# Fitting a nanobody to a Mesorhizobium DUF4242 protein

The surface this nanobody covers consists of one face of a helix, the loop leading into it, and the end of a second helix with the loop that follows. It belongs to a DUF4242 domain-containing protein from Mesorhizobium.

Target sequence: MPRYLVERTFPDGLVVPINDAGVDAMNGVITRNAEKGVTWVQSFVSPDKKHSFCIYDGPSPEAIRSTAQKNSLPVDKITEVRVLDPYFYR

Starting nanobody: QVQLQESGGGLVQAGGSLRLSCTTSGFNFTPSYISWFRQAPGEEREFVGRILNYSGRTRYADSVKGRFTISRDNAKNTFYLQMNSLKTEDTAVYYCAAKHIFYSVQYWGQGTQVTVSS

This is the structural model for those sequences.
């Protein structure tokens, strides 16, 4: 499964609440992603919360962009990436 | 730009019913939840209720519990506030507000007047 890095900008800061509303919204995101074969792997967020770097497994850049649109999430750039992990070399 | 529009307000006798609608428009926007608020003249905005968009789970202020029901259509573009057993105390401008969990801003409609006469 191809892996993609998605860069996003949130001018007013990304908010990710850990509460009932946040859990409900994330379940919606996961479900809409799965409809396109897209799996969220991990995200990194800048300290000022204005930039995110999200890793997805998915069939194509087009599937990634489609899920972002369905989830109302911004996309600055999509880059296909490979994993490089220190444990591969131990 | 995200736009919210309320409709369905008007004049109704105490004990009557009204259904308000809230429609999202503009660019493709999927809210995480929709809330209803109300504001009487000279008062601060008061929370009425909220619906979570994925599960449909709702929560209501004690003052309206059992009388008001929030729902959505299957396309999730329109949200409703069904107001039953209306009291003169329910007279206010009613607002819908939409929130996406990844954004700090909450989007508000312009409001619709509800007047309950005795």
């Amino acid at each position: 499964m191809p892996r993609y890095l998605v860069e996003r900008t949130f001018p007013d800061g990304l908010v990710v609440p850990i509460n009932d509303a946040g859990v409900d919204a994330m379940n919606g995101v996961i479900t809409r992603n799965a409809e396109k074969g897209v799996t969220w792997v991990q995200s990194f967020v800048s300290p000022d919360k204005k930039h995110s770097f999200c890793i997805y497994d998915g069939p194509s850049p087009e599937a990634i962009r489609s899920t972002a649109q369905k989830n109302s999430l911004p996309v600055d750039k999509i880059t296909e990436v490979r994993v490089l992990d220190p444990y591969f070399y131990r | 730009q995200v736009q919210l529009q309320e409709s369905g307000g008007g004049l109704v006798q105490a004990g009557g019913s009204l259904r308000l609608s809230c429609t999202t428009s503009g660019f493709n926007f999927t809210p995480s939840y929709i809330s209803w608020f109300r504001q009487a003249p000279g008062e601060e905005r008061e929370f009425v209720g909220r619906i979570l968009n994925y599960s449909g789970r709702t929560r209501y202020a004690d003052s309206v519990k059992g009388r008001f029901t929030i729902s959505r259509d299957n396309a999730k573009n329109t949200f409703y506030l069904q107001m039953n057993s209306l009291k003169t105390e329910d007279t206010a401008v009613y607002y819908c507000a939409a929130k996406h969990i990844f954004y700090s801003v909450q989007y508000w409609g312009q409001g619709t007047q509800v007047t309950v006469s005795s």

All structures and binding effects here are predicted by computer, not measured in a laboratory. Residues are numbered sequentially along each chain, not by an antibody scheme. Each variant is made from, and compared with, the template, meaning the best design so far.

## The helix face and its flanks

Does L52H, in CDR2, weaken or strengthen the binder's grip?

Prediction: Weakens it. L52 rests against target A21 and D24, whereas the histidine variant has no reliable bound structure. A polar ring may fit this spot less well than leucine does.

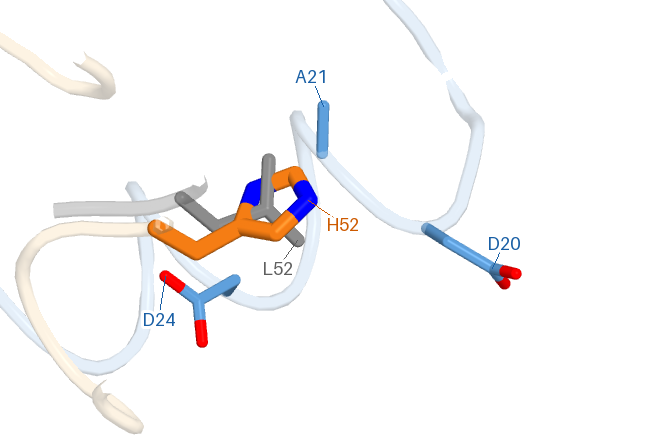
L52H beside target D20, A21 and D24, with the old side chain gray, the new one orange and target residues blue. Here and below, any dashes link polar atoms that lie close in one sampled model; only those that persist from model to model count as bonds in the text.

Is the effect of T30S, in CDR1, enhancing, neutral or detrimental?

Prediction: Neutral, so T30 stays. Threonine hydrogen-bonds to the target's K70 backbone and, through its own backbone, to S72. Serine only grazes that stretch, and the binder shifts. P31 meets target V29 and N71, while Y54 trades target D24 and N27 for V29, so gains may offset losses.

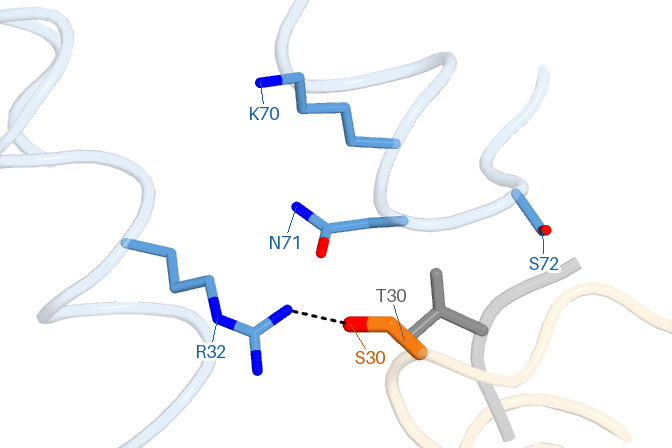
T30S near target R32, K70, N71 and S72.

Would Y54D, in CDR2, tighten or loosen the grip?

Prediction: Loosen it. Y54 lies along target D24, N27, G28 and T31, hydrogen-bonding to T31 and, by its backbone, to D24. The aspartate variant cannot be placed with confidence. It probably covers less of the helix, and its charge may repel D24.

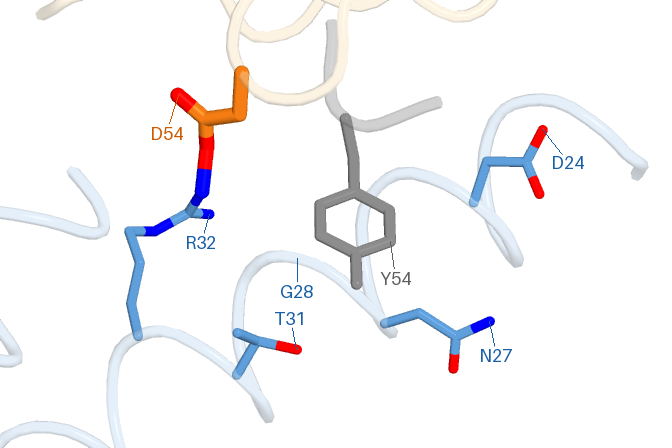
Y54D with target D24, N27, G28 and T31.

Does H100T, in CDR3, weaken or strengthen binding?

Prediction: Neither, and the template keeps H100. Histidine's hydrogen bond to the target's N71 backbone disappears, and threonine finds no lasting partner. Either that bond contributes little or a new contact between binder N28 and target Q69 compensates.

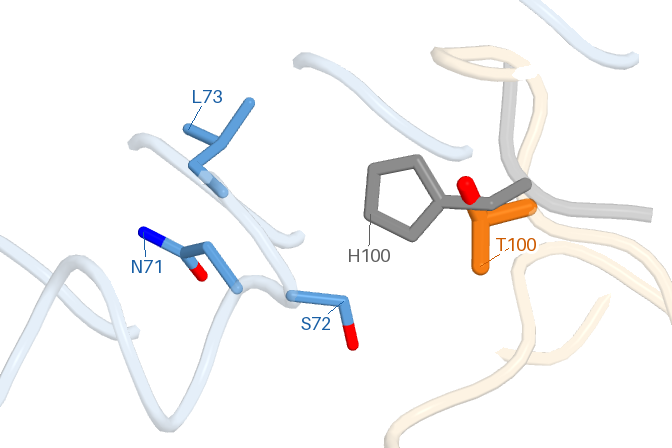
H100T beside target N71, S72 and L73.

How would you classify F29H/Y54L, across CDR1 and CDR2: enhancing, neutral or detrimental?

Prediction: Detrimental. F29 only brushes target S72, while Y54 spans the helix face, and the variant yields no dependable complex. Losing tyrosine's ring and hydroxyl is a plausible cause, but either mutation could be responsible.

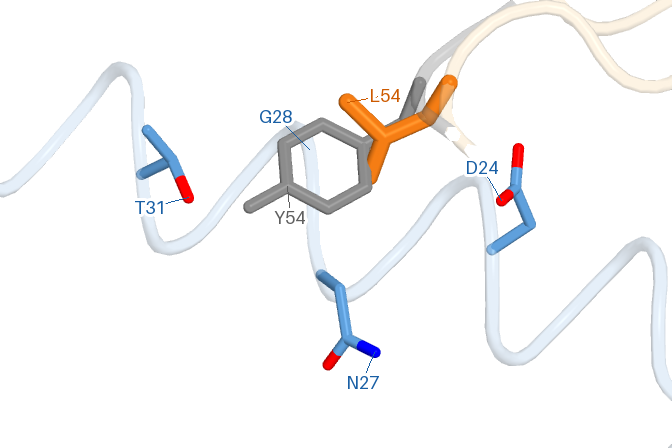
Y54L with target D24, N27, G28 and T31.

## CDR3 and the target's loops

Would I101V tighten or loosen the hold on the target?

Prediction: Tighten it, and V101 enters the template. Both side chains nestle against target P17, A21, G22 and A25, so the contacts do not explain the gain. Valine, one carbon smaller, may sit more comfortably among these small residues.

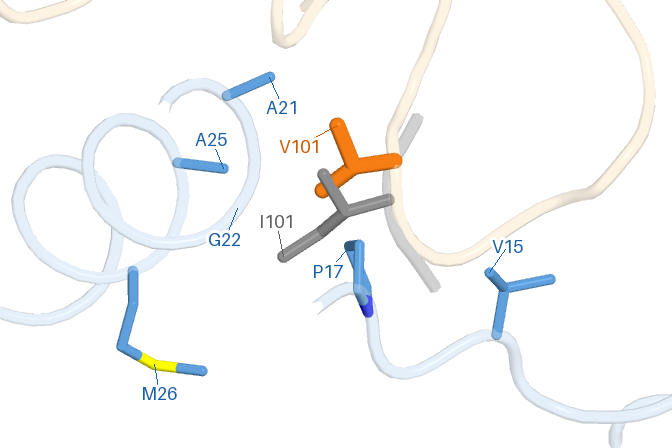
I101V among target P17, A21, G22 and A25.

Does N53L/S104K, in CDR2 and CDR3, weaken or strengthen the grip?

Prediction: Strengthens it, and both mutations carry forward. Position 53 skims target D24 before and after. Where S104 hardly reaches target D12 and V15, lysine hydrogen-bonds to the D12 backbone and lies against V15. Binder F102 also gains target V29. Lysine's reach is a likely explanation, though it is not tested alone.

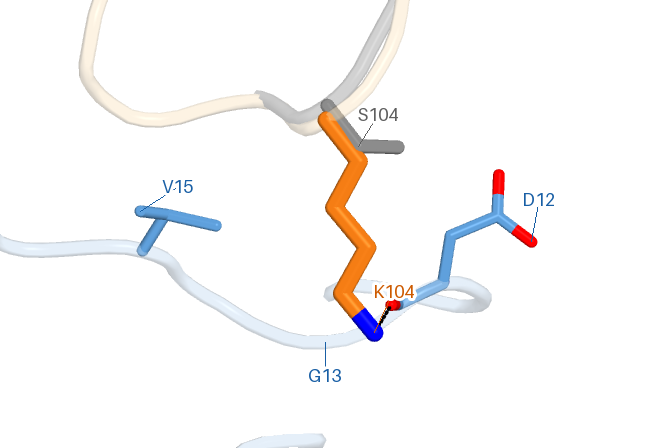
S104K beside target D12, G13 and V15.

Is F29K/Y103N enhancing, neutral or detrimental for affinity?

Prediction: Strongly detrimental. Either residue at 29 touches target S72. Y103 leans on target F10 and hydrogen-bonds to the S72 backbone, and the shorter asparagine does neither. Binder V101 and F102 also lose target G22 and L14, respectively, while T30 and H100 rearrange their contacts. CDR3 may be less well seated, although F29K could share the blame.

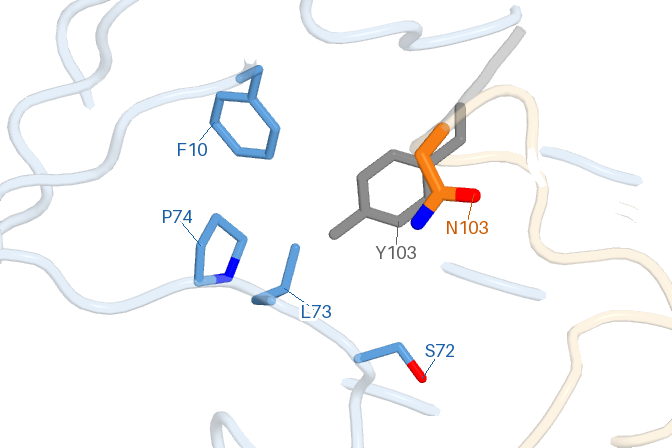
Y103N with target F10, S72, L73 and P74.

Would H100Y/K104Y tighten or loosen the grip?

Prediction: Loosen it greatly. H100 scarcely meets target N71 and S72 in this template, whereas Y100 bonds to the N71 backbone and presses on S72. Y104 covers target D12, G13 and V15 but lacks lysine's bond to the D12 backbone. Binder T30 loses its bond to S72, and V101 leaves target G22. Two bulky rings may crowd the site, and losing a positive charge near D12 may also matter.

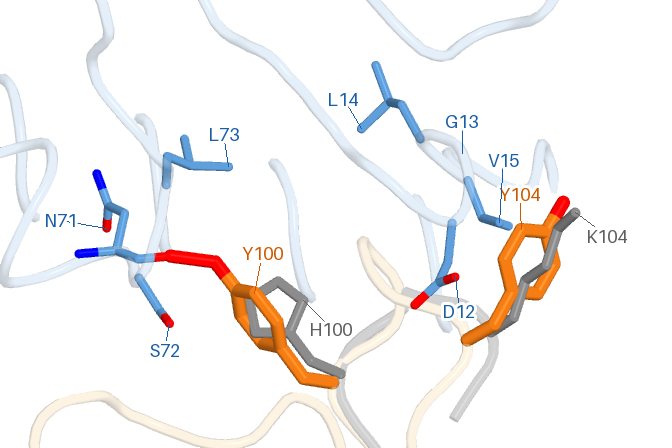
H100Y/K104Y with target D12, G13, V15, N71 and S72.

## The rim of the site

Does N28W/R59Y, in CDR1 and CDR2, weaken or strengthen binding?

Prediction: Strengthens it, making this the template. Neither residue at 28 holds a steady contact. R59's salt bridge to target D20 gives way to a tyrosine that lies against D20 and hydrogen-bonds to it, and binder R50 loses its own bridge to D20. A ring with a hydroxyl may suit this spot better than charge pairing, but the two mutations are not separated.

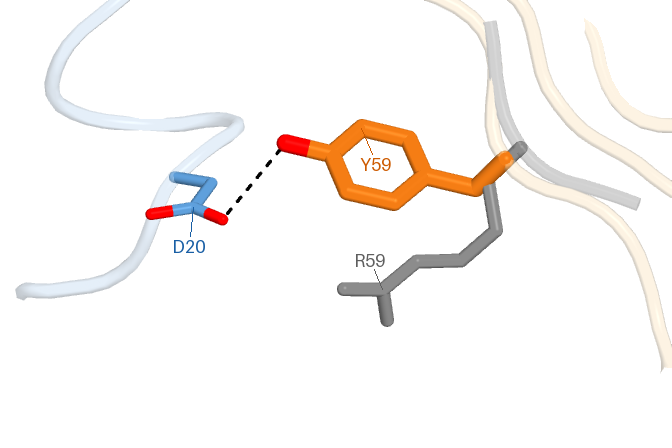
R59Y beside target D20.

Is F29L on its own enhancing, neutral or detrimental?

Prediction: Detrimental, so F29 stays. Both residues merely graze target S72, leaving the loss unexplained by contacts. Phenylalanine may support the shape of CDR1 from within.

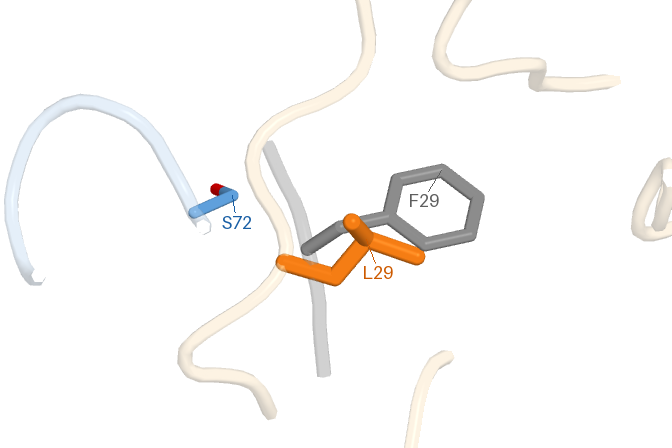
F29L near target S72.

Would W28N/P31S, both in CDR1, tighten or loosen the hold?

Prediction: Tighten it, and the template takes both. W28 and P31 have no stable partners, whereas the restored N28 hydrogen-bonds to target S72 and S31 to target R32. Binder T30 trades its S72 bond for contact with target N71, F102 exchanges target L73 for A25, and V101 loses target G22. Small polar groups seem to suit this polar rim.

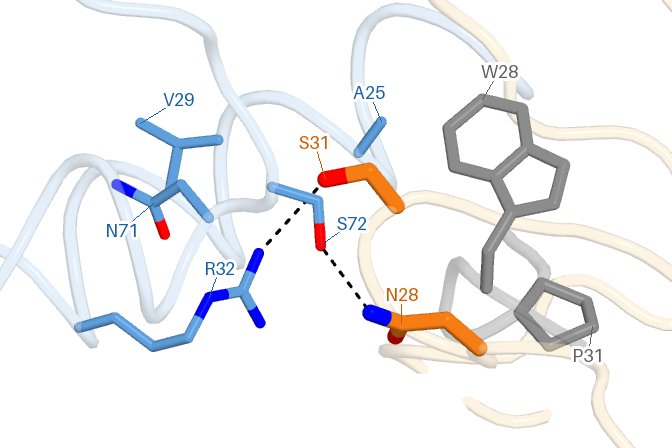
W28N/P31S near target R32, N71 and S72, with the old binder laid onto the new pose.

Does S31G/Y59R weaken or strengthen the grip?

Prediction: Weakens it. Glycine lacks the hydroxyl that bonds to target R32 and only brushes A25. Arginine gives up tyrosine's hold on target D20 without finding another. Binder R50 regains its D20 salt bridge, and N28 and T30 add hydrogen bonds to target K70 and R32, apparently without making up the difference.

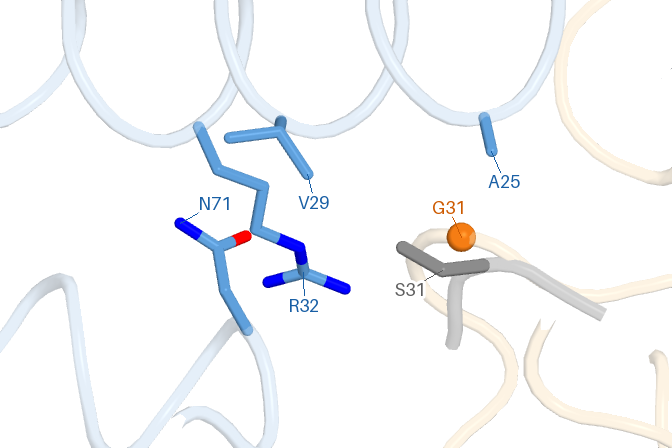
S31G with target A25, V29, R32 and N71.

## The nonpolar center and its neighbors

How would you classify L52N/F102L: enhancing, neutral or detrimental?

Prediction: Strongly detrimental. L52 rests on target D20, A21 and D24. F102 sits among target L14, A25, M26 and V29, with a backbone hydrogen bond to V15. No trustworthy complex emerges for the variant. Both mutations remove nonpolar surface, which probably undermines the fit, though their shares are unknown.

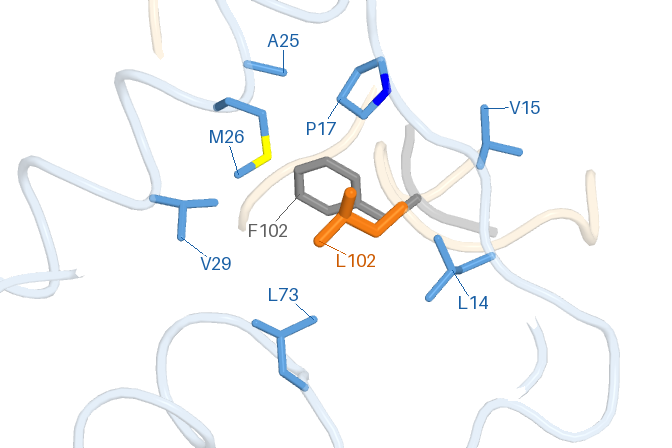
F102L among target L14, V15, A25, M26 and V29.

Would Y59H/Y103R tighten or loosen the grip?

Prediction: Loosen it. Histidine loses tyrosine's contacts with target D20, which pairs with binder R50 instead. R103 preserves both the contact with target F10 and the bond to the S72 backbone, but neighboring F102 slips off target V29. The clearest loss is at 59, although arginine may also be an imperfect substitute for a ring.

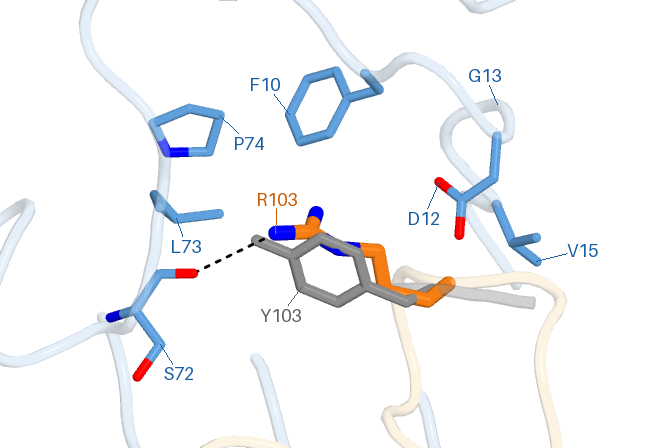
Y103R with target F10, D12, S72 and P74.

Does N28Q/V101I weaken or strengthen binding?

Prediction: Weakens it greatly, and the template stands. Glutamine keeps the hydrogen bond to target S72, and isoleucine meets target P17, A21 and A25 just as valine does. Binder T30, S31 and F102 even gain partners, so contacts do not explain the drop. The direction agrees with the earlier preference for valine, but the longer glutamine may contribute.

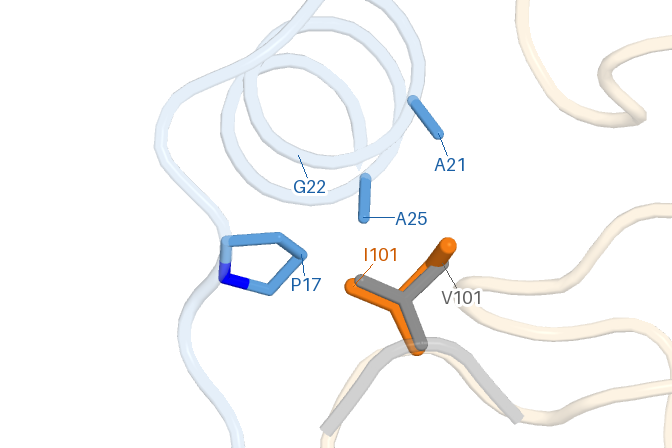
V101I among target P17, A21, G22 and A25.

## The whole interface

The best design overall carries P31S/N53L/R59Y/I101V/S104K. It is predicted to bind far better than the start, through a confidently modelled interface.

Its sequence: QVQLQESGGGLVQAGGSLRLSCTTSGFNFTSSYISWFRQAPGEEREFVGRILLYSGRTYYADSVKGRFTISRDNAKNTFYLQMNSLKTEDTAVYYCAAKHVFYKVQYWGQGTQVTVSS

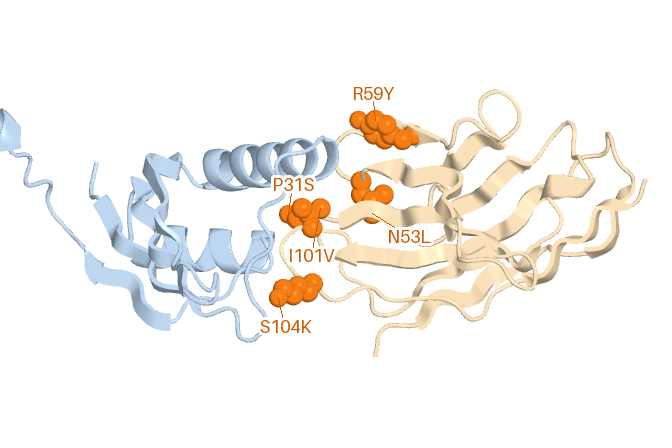
The final complex, with the target pale blue, the binder pale orange and side chains that differ from the start as orange spheres.

What does this target want from a binder?

At the center, the predictions favor compact valine at binder position 101 against target P17, A21 and A25. Beside it, they favor phenylalanine at 102 among nonpolar residues, tyrosine at 103 against target F10, and lysine at 104 reaching the target's D12 backbone, though these three preferences rest on paired mutations.

Along the helix, they favor leucine at 52 and tyrosine at 54, with binder S55 hydrogen-bonding to target D24. At the rim, again judging from pairs, they favor uncharged hydrogen-bonding side chains: N28 for target S72, S31 for target R32 and Y59 for target D20.

Serine at 30 and threonine at 100 appear tolerated. The predictions discourage polar replacements at 52, aspartate at 54, extra bulk at 101, tyrosines at both 100 and 104, and replacing F29, even though it hardly meets the target.